Biochemist: How does the starting design sit on its target, a DUF1611 domain-containing protein from a Candidatus Woesearchaeota archaeon?

Target: MHPCAPPLFKKKIEEIYLNFLRIFLGMIEHYSFGEFIVDGKRFESNIVLLGKTVKPARYLPGHDLTLEDIKPLVDFEPEVIIIGTGAYGVMKVKDEIKRYVEERGIKLIIAETKKACDKYNELLRKGVKVAAFLHNTC

Starting minibinder: SEEDEKNYSPGMREGIRRFREFSKNQYKVLKKEYGDTPEFRKEFRKAGKKYMKIFKEEMKKIEQ

Predicted structure:
């Protein structure tokens, strides 16, 4: 006699759907040094996020973010731009970039990439039009 | 419905597609573990309807 089978499948079915909701409603599913999981896709590169769209982004050999890297984010016309500075915050964001974004009325949030991912998911859940550049490594 | 789907945002339509694909794949996995019985099918279908509704409601909050 196996009394656990009927109760277990109902609970299991609900668990899988609850996990789907948690993962999907948080667009960035995972970040660790060198790895993002976004919308079920794995990225080893930097990434650009434009609302619910994700694209691989340029490698930054000198940890230098440029105006050209930011231009697609600004052109998206978000309410907020988030810049993730890497797992250890090594990427520097020059004052030129900060001024460029803020002069256009866009709020700028700069944080280490782990915190940047969490903030991105939070703003998406609140219905904010958000874009990001997230540095994957240092 | 089909009429409602025409009015969904691109993000909502993609989300619904991902939900349906997830459900289909999980049904295949779980029926192997628990058997493809009428009781299992009924509970899976019931949960799918419940959580699709919840998913759409949460997506609308995010997109507003």
């Amino acid at each position: 006699m196996h009394p656990c089978a009927p109760p277990l499948f109902k609970k299991k079915i609900e668990e899988i759907y609850l996990n789907f909701l948690r993962i999907f409603l948080g667009m960035i599913e995972h970040y660790s040094f060198g790895e993002f999981i976004v919308d079920g896709k794995r990225f080893e590169s930097n990434i650009v996020l434009l609302g619910k769209t994700v694209k691989p982004a340029r490698y930054l050999p000198g940890h230098d973010l440029t105006l050209e890297d930011i231009k697609p984010l600004v052109d998206f016309e978000p309410e907020v731009i988030i810049i993730g500075t890497g797992a250890y915050g090594v990427m520097k964001v020059k004052d030129e970039i900060k001024r460029y974004v803020e002069e256009r009325g866009i709020k700028l949030i700069i944080a280490e990439t782990k915190k940047a991912c969490d903030k991105y998911n939070e703003l998406l859940r609140k219905g904010v039009k958000v874009a990001a550049f997230l540095h994957n490594t240092c | 419905s089909e009429e409602d789907e025409k009015n969904y945002s691109p993000g909502m339509r993609e989300g619904i597609r991902r939900f349906r694909e997830f459900s289909k794949n999980q049904y295949k996995v779980l029926k192997k573990e628990y058997g493809d019985t009428p009781e299992f099918r009924k509970e899976f279908r019931k949960a799918g309807k419940k959580y699709m509704k919840i998913f759409k409601e949460e997506m609308k909050k995010i997109e507003q």

Structural biologist: The binder's second and third helices lie against a largely hydrophobic helical stretch of the target, from Leu8 to Leu25. Binder Arg18 and Lys50 add salt bridges to target Glu29 and Glu14, respectively. Every structure and binding outcome here is computed, with none measured experimentally.

Biochemist: With that design as the current lead, what comes of F55M and K61L?

Structural biologist: Binder Phe55 rests on target Phe20, Leu21, Phe24 and Leu25, while Lys61 only grazes the target's Gly127. Predicted affinity decreases sharply, and no reliable pose emerges. Flexible methionine may fit that hydrophobic patch poorly, though its effect can't be separated from K61L.

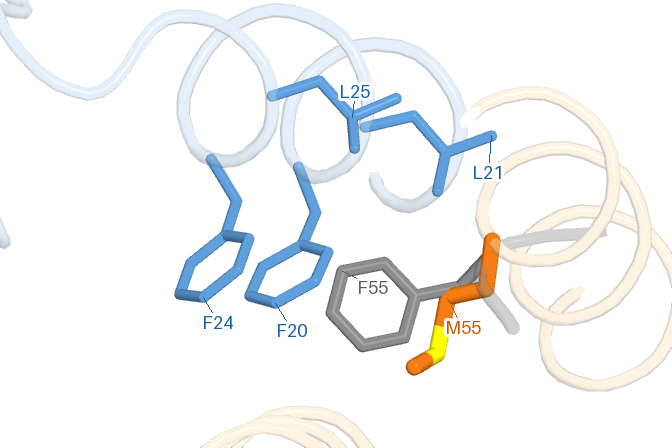
F55M with target Phe20, Leu21, Phe24 and Leu25, showing the old side chain in gray, the new in orange and target residues in blue. Dashes in these pictures mark polar contacts in a single prediction; the text counts only contacts that most of the models share.

Biochemist: What about Y34E with G48T?

Structural biologist: Binder Tyr34 touches target Leu8, Phe9 and Lys12, and Gly48 brushes target Tyr17. Predicted binding is essentially unchanged, so the current lead stays. Glu34 keeps target Phe9 and forms a salt bridge with Lys12. Thr48 hydrogen-bonds to target Tyr17, which binder Phe44 no longer touches. Gains and losses may cancel.

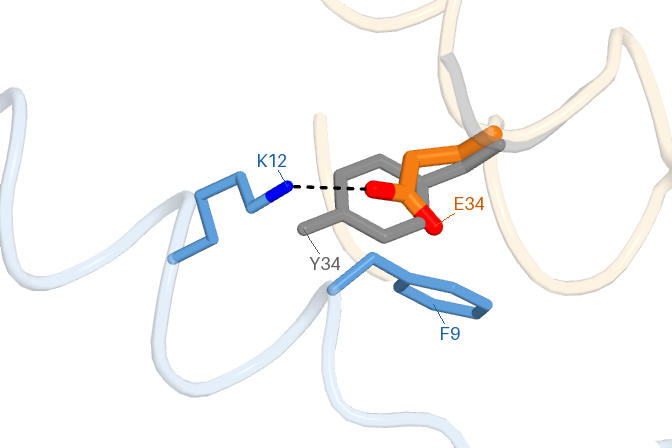
Y34E beside target Phe9 and Lys12.

Biochemist: And Y51Q with Q64R?

Structural biologist: Binder Tyr51 lies against target Glu14, Tyr17, Leu18 and Leu21, hydrogen-bonding to Glu14; Gln64 has no lasting contact. This is a much poorer predicted binder. Gln51 retains only target Tyr17, and binder Lys50 loses its salt bridge. Since Arg64 also stays clear of the target, the missing ring is the likelier cause.

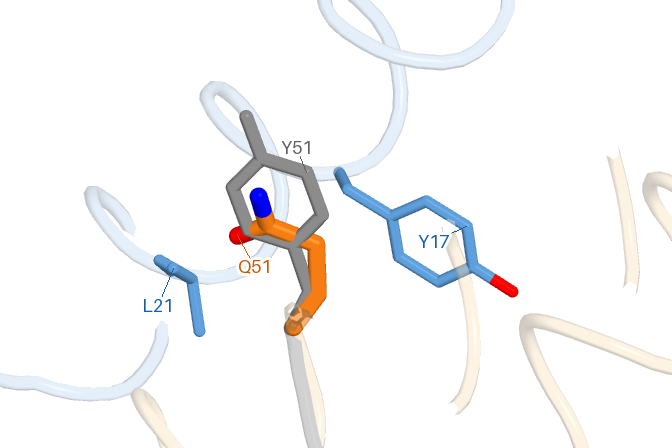
Y51Q near target Tyr17 and Leu21.

Biochemist: How does Y51L fare alongside F19K?

Structural biologist: Binder Tyr51 has those same contacts, and Phe19 leans on target Tyr17 and Phe20. The pair is predicted to impair binding severely, leaving no trustworthy pose. Leucine may not cover what tyrosine does, and lysine brings charge to an aromatic surface. Either could be responsible.

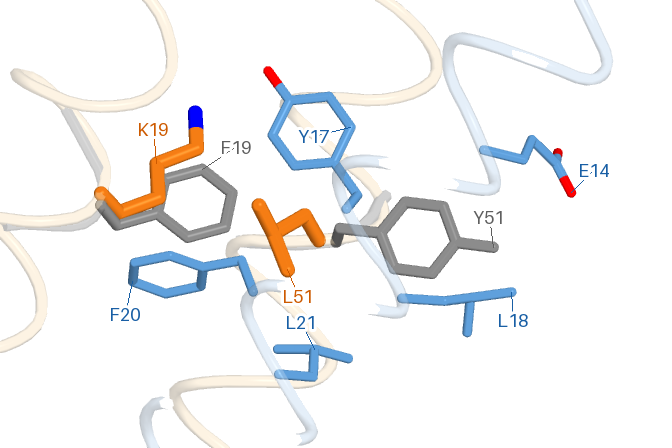
Y51L and F19K with target Glu14, Tyr17, Leu18, Phe20 and Leu21.

Biochemist: What happens with G11R and E58R?

Structural biologist: Binder Gly11 makes no consistent contact, and Glu58 touches target Leu25. Predicted affinity increases, and this becomes the current lead. Arg11 lies on target Phe24 and hydrogen-bonds to its backbone. Arg58 keeps target Leu25, reaches Gly40 and forms a salt bridge with Glu29. Both plausibly help, since arginine combines a long stem for packing with a charged, hydrogen-bonding tip.

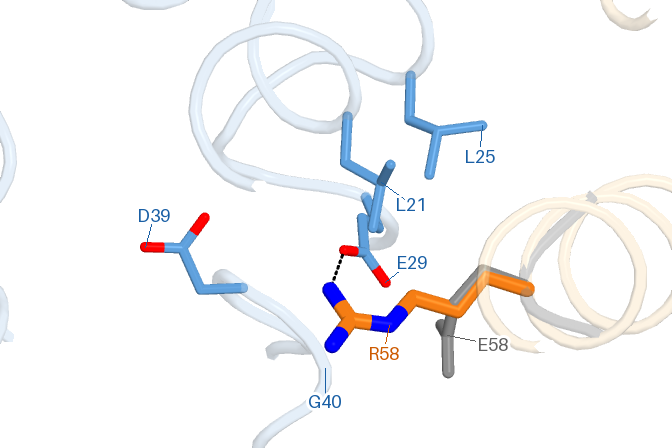
E58R among target Leu21, Leu25, Glu29, Asp39 and Gly40.

Biochemist: From there, what do F44E and F55Q do?

Structural biologist: Binder Phe44 sits against target Ile13, Ile16 and Tyr17, and Phe55 covers the patch around target Leu21. Predicted binding is far weaker, with no dependable pose. Burying polar groups against these hydrophobic surfaces probably costs water contacts that the target can't replace.

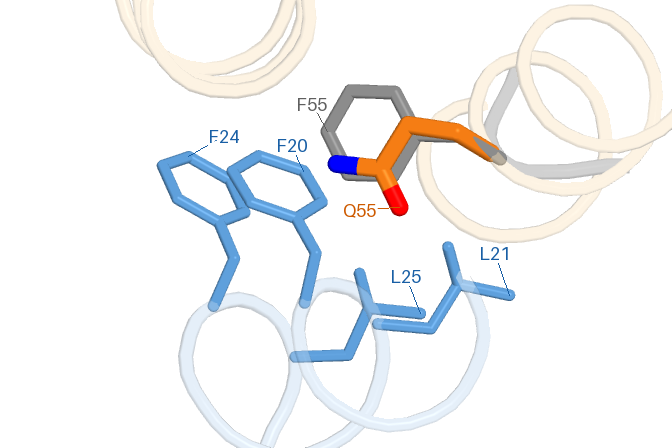
F55Q with target Phe20, Leu21, Phe24 and Leu25.

Biochemist: And F40Y with R58G?

Structural biologist: Binder Phe40 touches target Phe9 and Ile13, while Arg58 meets target Leu25, Gly40 and Glu29. The variant is a poorer predicted binder. Tyr40 trades target Ile13 for Pro6, and Gly58 hardly reaches target Leu25. The lost salt bridge may matter, as may glycine's tendency to loosen helices.

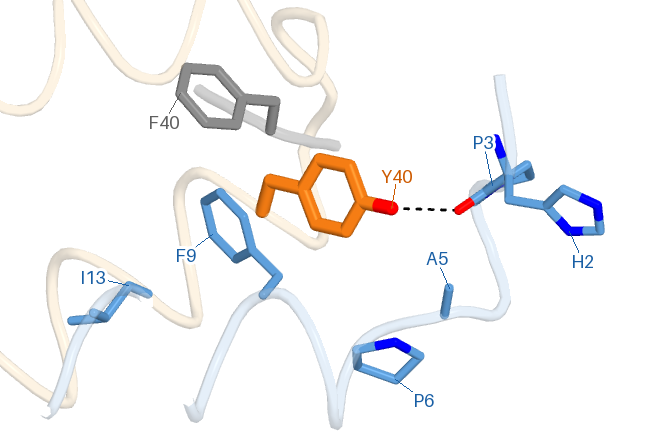
F40Y with target His2, Pro3, Ala5, Pro6, Phe9 and Ile13.

Biochemist: What follows from R18W and F22Y?

Structural biologist: In the current lead, Arg18 lies on target Phe20 and Phe24, and Phe22 on target Ile16, Tyr17 and Phe20. Predicted affinity decreases steeply, and the binder can't be placed with confidence. Tryptophan's bulk or tyrosine's added hydroxyl might crowd the interface, but that is conjecture without a pose.

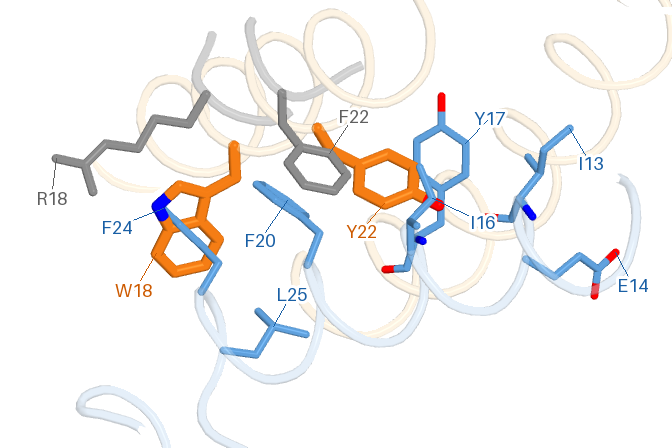
F22Y and R18W with target Ile13, Glu14, Ile16, Tyr17, Phe20, Phe24 and Leu25.

Biochemist: How about E39Y with F55L?

Structural biologist: Binder Glu39 touches target Phe9, and Phe55 has its usual hydrophobic patch. Predicted affinity holds about level, so neither is kept. Tyr39 adds target Pro7 and Leu55 preserves the patch, though binder Phe40 and Phe44 let go of target Ile13 and Tyr17, respectively. Position 55 apparently needs no ring; branched leucine may fit where methionine and glutamine do not.

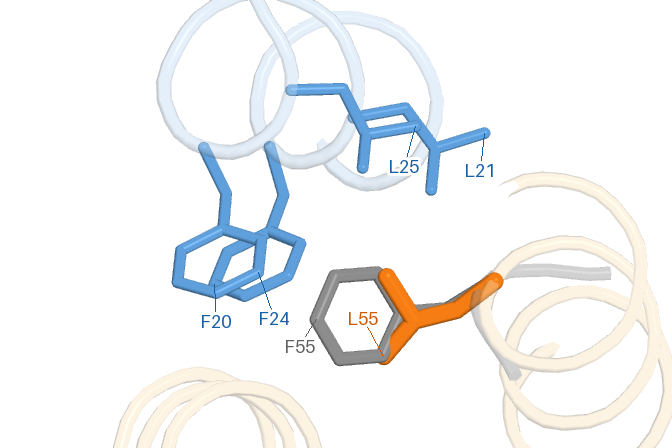
F55L against target Phe20, Leu21, Phe24 and Leu25.

Biochemist: What of G15Y and F40V?

Structural biologist: Binder Gly15 skims target Phe20 and Phe24, while Phe40 spans target Phe9 and Ile13. Together they are predicted to impair binding. Tyr15 finds no stable partner, and Val40 retains only target Phe9. Valine may be too short, or tyrosine may disturb its neighbors, since binder Arg18 loses target Phe20.

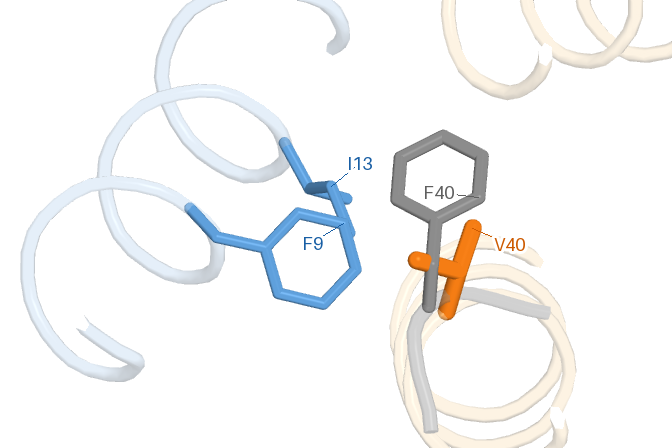
F40V beside target Phe9 and Ile13.

Biochemist: What do R18Q, F22L and E39Y do together?

Structural biologist: Binder Arg18 touches target Phe20 and Phe24; Phe22 touches target Ile16, Tyr17 and Phe20; and Glu39 touches target Phe9. Predicted binding is stronger, and all three enter the current lead. Each new residue keeps those partners, and binder Glu33 gains a salt bridge to target Lys12, while some packing elsewhere disappears. The contacts don't clearly explain the gain, although smaller side chains at 18 and 22 might seat more easily.

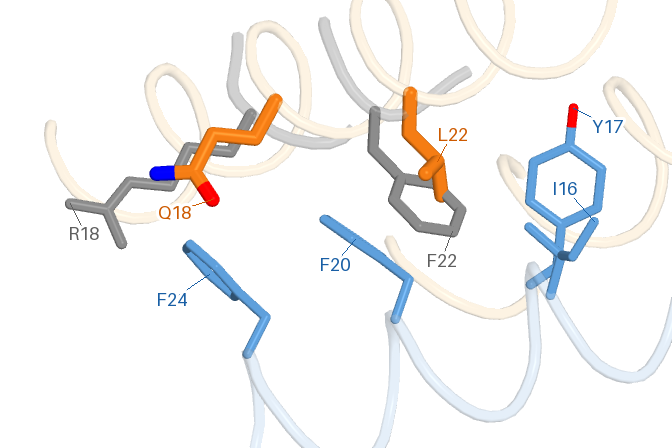
F22L and R18Q with target Ile16, Tyr17, Phe20 and Phe24.

Biochemist: And F55L paired with S23V?

Structural biologist: Binder Ser23 touches and hydrogen-bonds to target Tyr17, while Phe55 still covers target Phe20, Leu21, Phe24 and Leu25. The result is a better predicted binder and becomes the current lead. Val23 meets target Tyr17 without the hydrogen bond. Leu55 gives up target Phe24, but binder Met59 picks it up, and Ile54 reaches target Leu21. Better nonpolar packing may be the reason, though neither replacement is isolated.

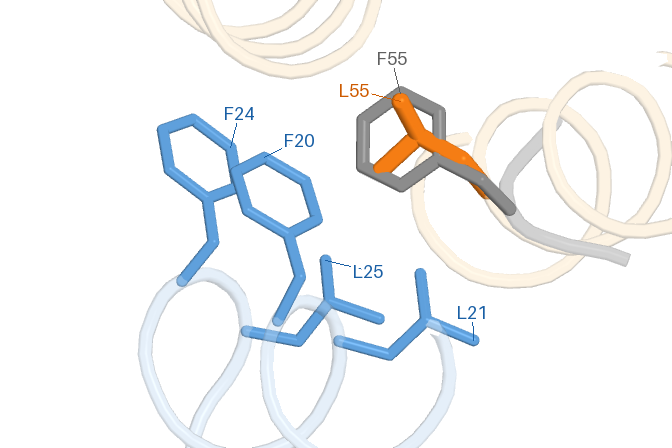
F55L with target Phe20, Leu21, Phe24 and Leu25.

Biochemist: What is the effect of G15D with L30Q?

Structural biologist: Binder Gly15 lightly contacts target Phe20 and Phe24, and Leu30 rests on target Lys12 and Ile13. Predicted affinity decreases greatly. Asp15 meets target Ile23 and forms a salt bridge with Arg125, while Gln30 moves to target Phe9. Binder Arg11 and Gln18 both lose target Phe24, suggesting a shift that the new salt bridge can't compensate for.

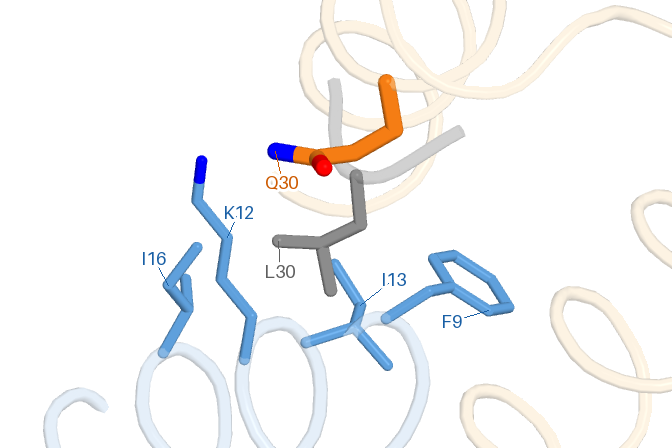
L30Q with target Phe9, Lys12, Ile13 and Ile16.

Biochemist: What about R11L and Y39E?

Structural biologist: Binder Arg11 holds target Phe24 by packing and a backbone hydrogen bond, despite the like charge of target Arg125 nearby. Tyr39 lies on target Pro7 and Phe9. Predicted binding is much weaker. Leu11 still touches target Phe24 but can't make that bond, Glu39 loses target Pro7, and binder Glu33 loses its salt bridge. Each loss could contribute.

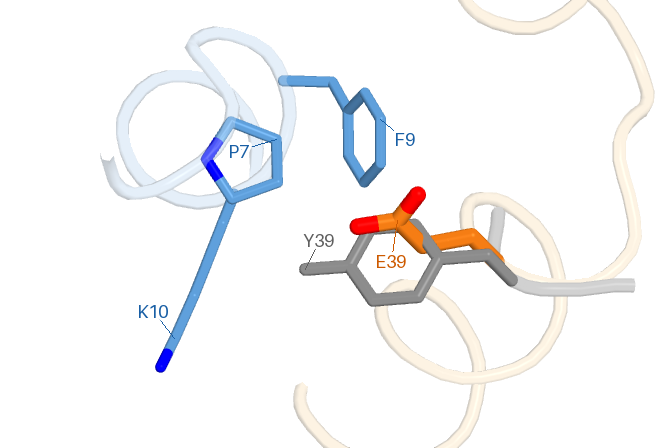
Y39E near target Pro7, Phe9 and Lys10.

Biochemist: And R11M with E14D?

Structural biologist: Binder Arg11 has that same hold on target Phe24, which the binder's Glu14 only brushes. These replacements are predicted to impair binding greatly. Met11 keeps the packing without the hydrogen bond, and Asp14 remains marginal. That points toward arginine's polar tip, although aspartate could also weaken the helix.

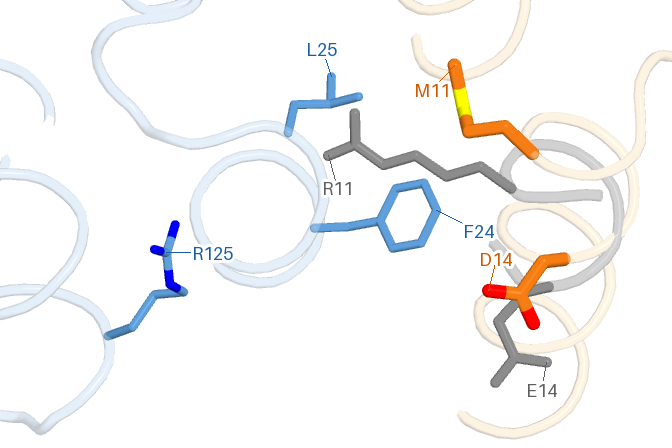
R11M and E14D with target Phe24, Leu25 and Arg125.

Biochemist: How do E33S and I62K fare?

Structural biologist: Binder Glu33 pairs with target Lys12, and Ile62 sits on target Leu25 and Glu29. Predicted affinity decreases. Ser33 has no regular contact, while Lys62 still touches target Leu25 and hydrogen-bonds to the backbone of Leu25 and Glu29. Those bonds apparently don't offset losing the salt bridge, isoleucine's fit, or both.

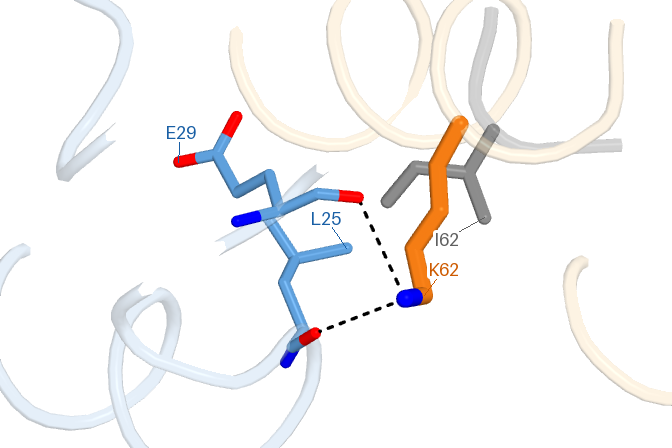
I62K beside target Leu25 and Glu29.

Biochemist: What comes of R11V with I62Y?

Structural biologist: Binder Arg11 grips target Phe24, and Ile62 contacts target Leu25 and Glu29. This makes a far poorer predicted binder. Val11 scarcely reaches target Phe24, and Tyr62 leaves its partners for target His30 and Ile37. Valine seems too short and lacks a polar tip, while tyrosine may be too large for the original spot.

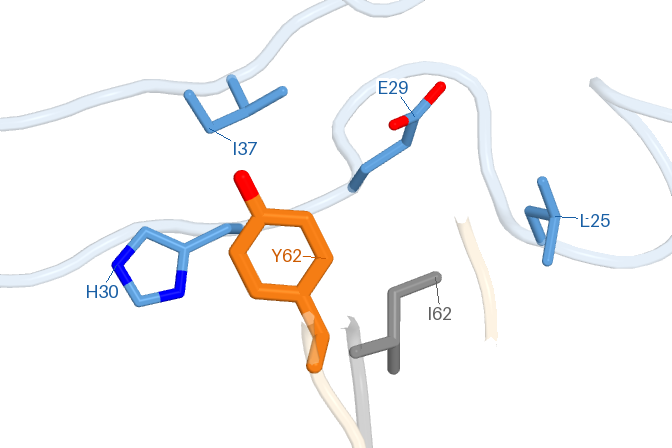
I62Y with target Leu25, Glu29, His30 and Ile37.

Biochemist: Which design comes out best overall?

Structural biologist: The one carrying G11R, R18Q, F22L, S23V, E39Y, F55L and E58R. Its predicted binding is far stronger than the starting design's, and its interface is modelled with confidence.

Final design: SEEDEKNYSPRMREGIRQFRELVKNQYKVLKKEYGDTPYFRKEFRKAGKKYMKILKERMKKIEQ

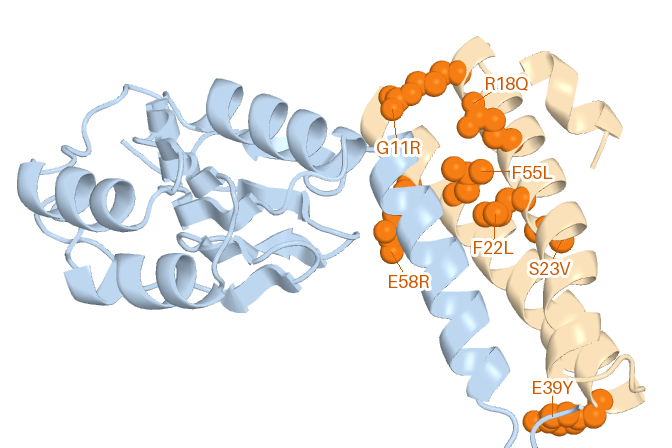
The final complex, with the target pale blue, the binder pale orange and side chains that differ from the start as orange spheres.

Biochemist: So what does this target want from a binder?

Structural biologist: The predictions favor a well-fitted hydrophobic face along the target helix. Binder Phe19, Leu22 and Val23 gather around target Tyr17, Tyr51 spans target Glu14 to Leu21, and Leu55 and Met59 cover the region around target Leu25. Binder Leu30 and Phe44 meet target Ile13, while Tyr39 and Phe40 meet target Phe9. Rings seem preferable at 19, 40, 44 and 51, whereas leucine serves at 22 and 55.

Around that face, they favor polar partners: binder Arg11 for the backbone of target Phe24, Arg58 for target Glu29, Glu33 for target Lys12 and Lys50 for target Glu14. They also favor keeping the binder's Gly15, Gln18 and Ile62.

Replacements always come in groups here, so individual blame is inferred. Still, the predictions argue against polar or charged substitutes in the hydrophobic face, methionine at 55, extra bulk at 15, 18, 22 or 62, and a purely hydrophobic side chain at 11.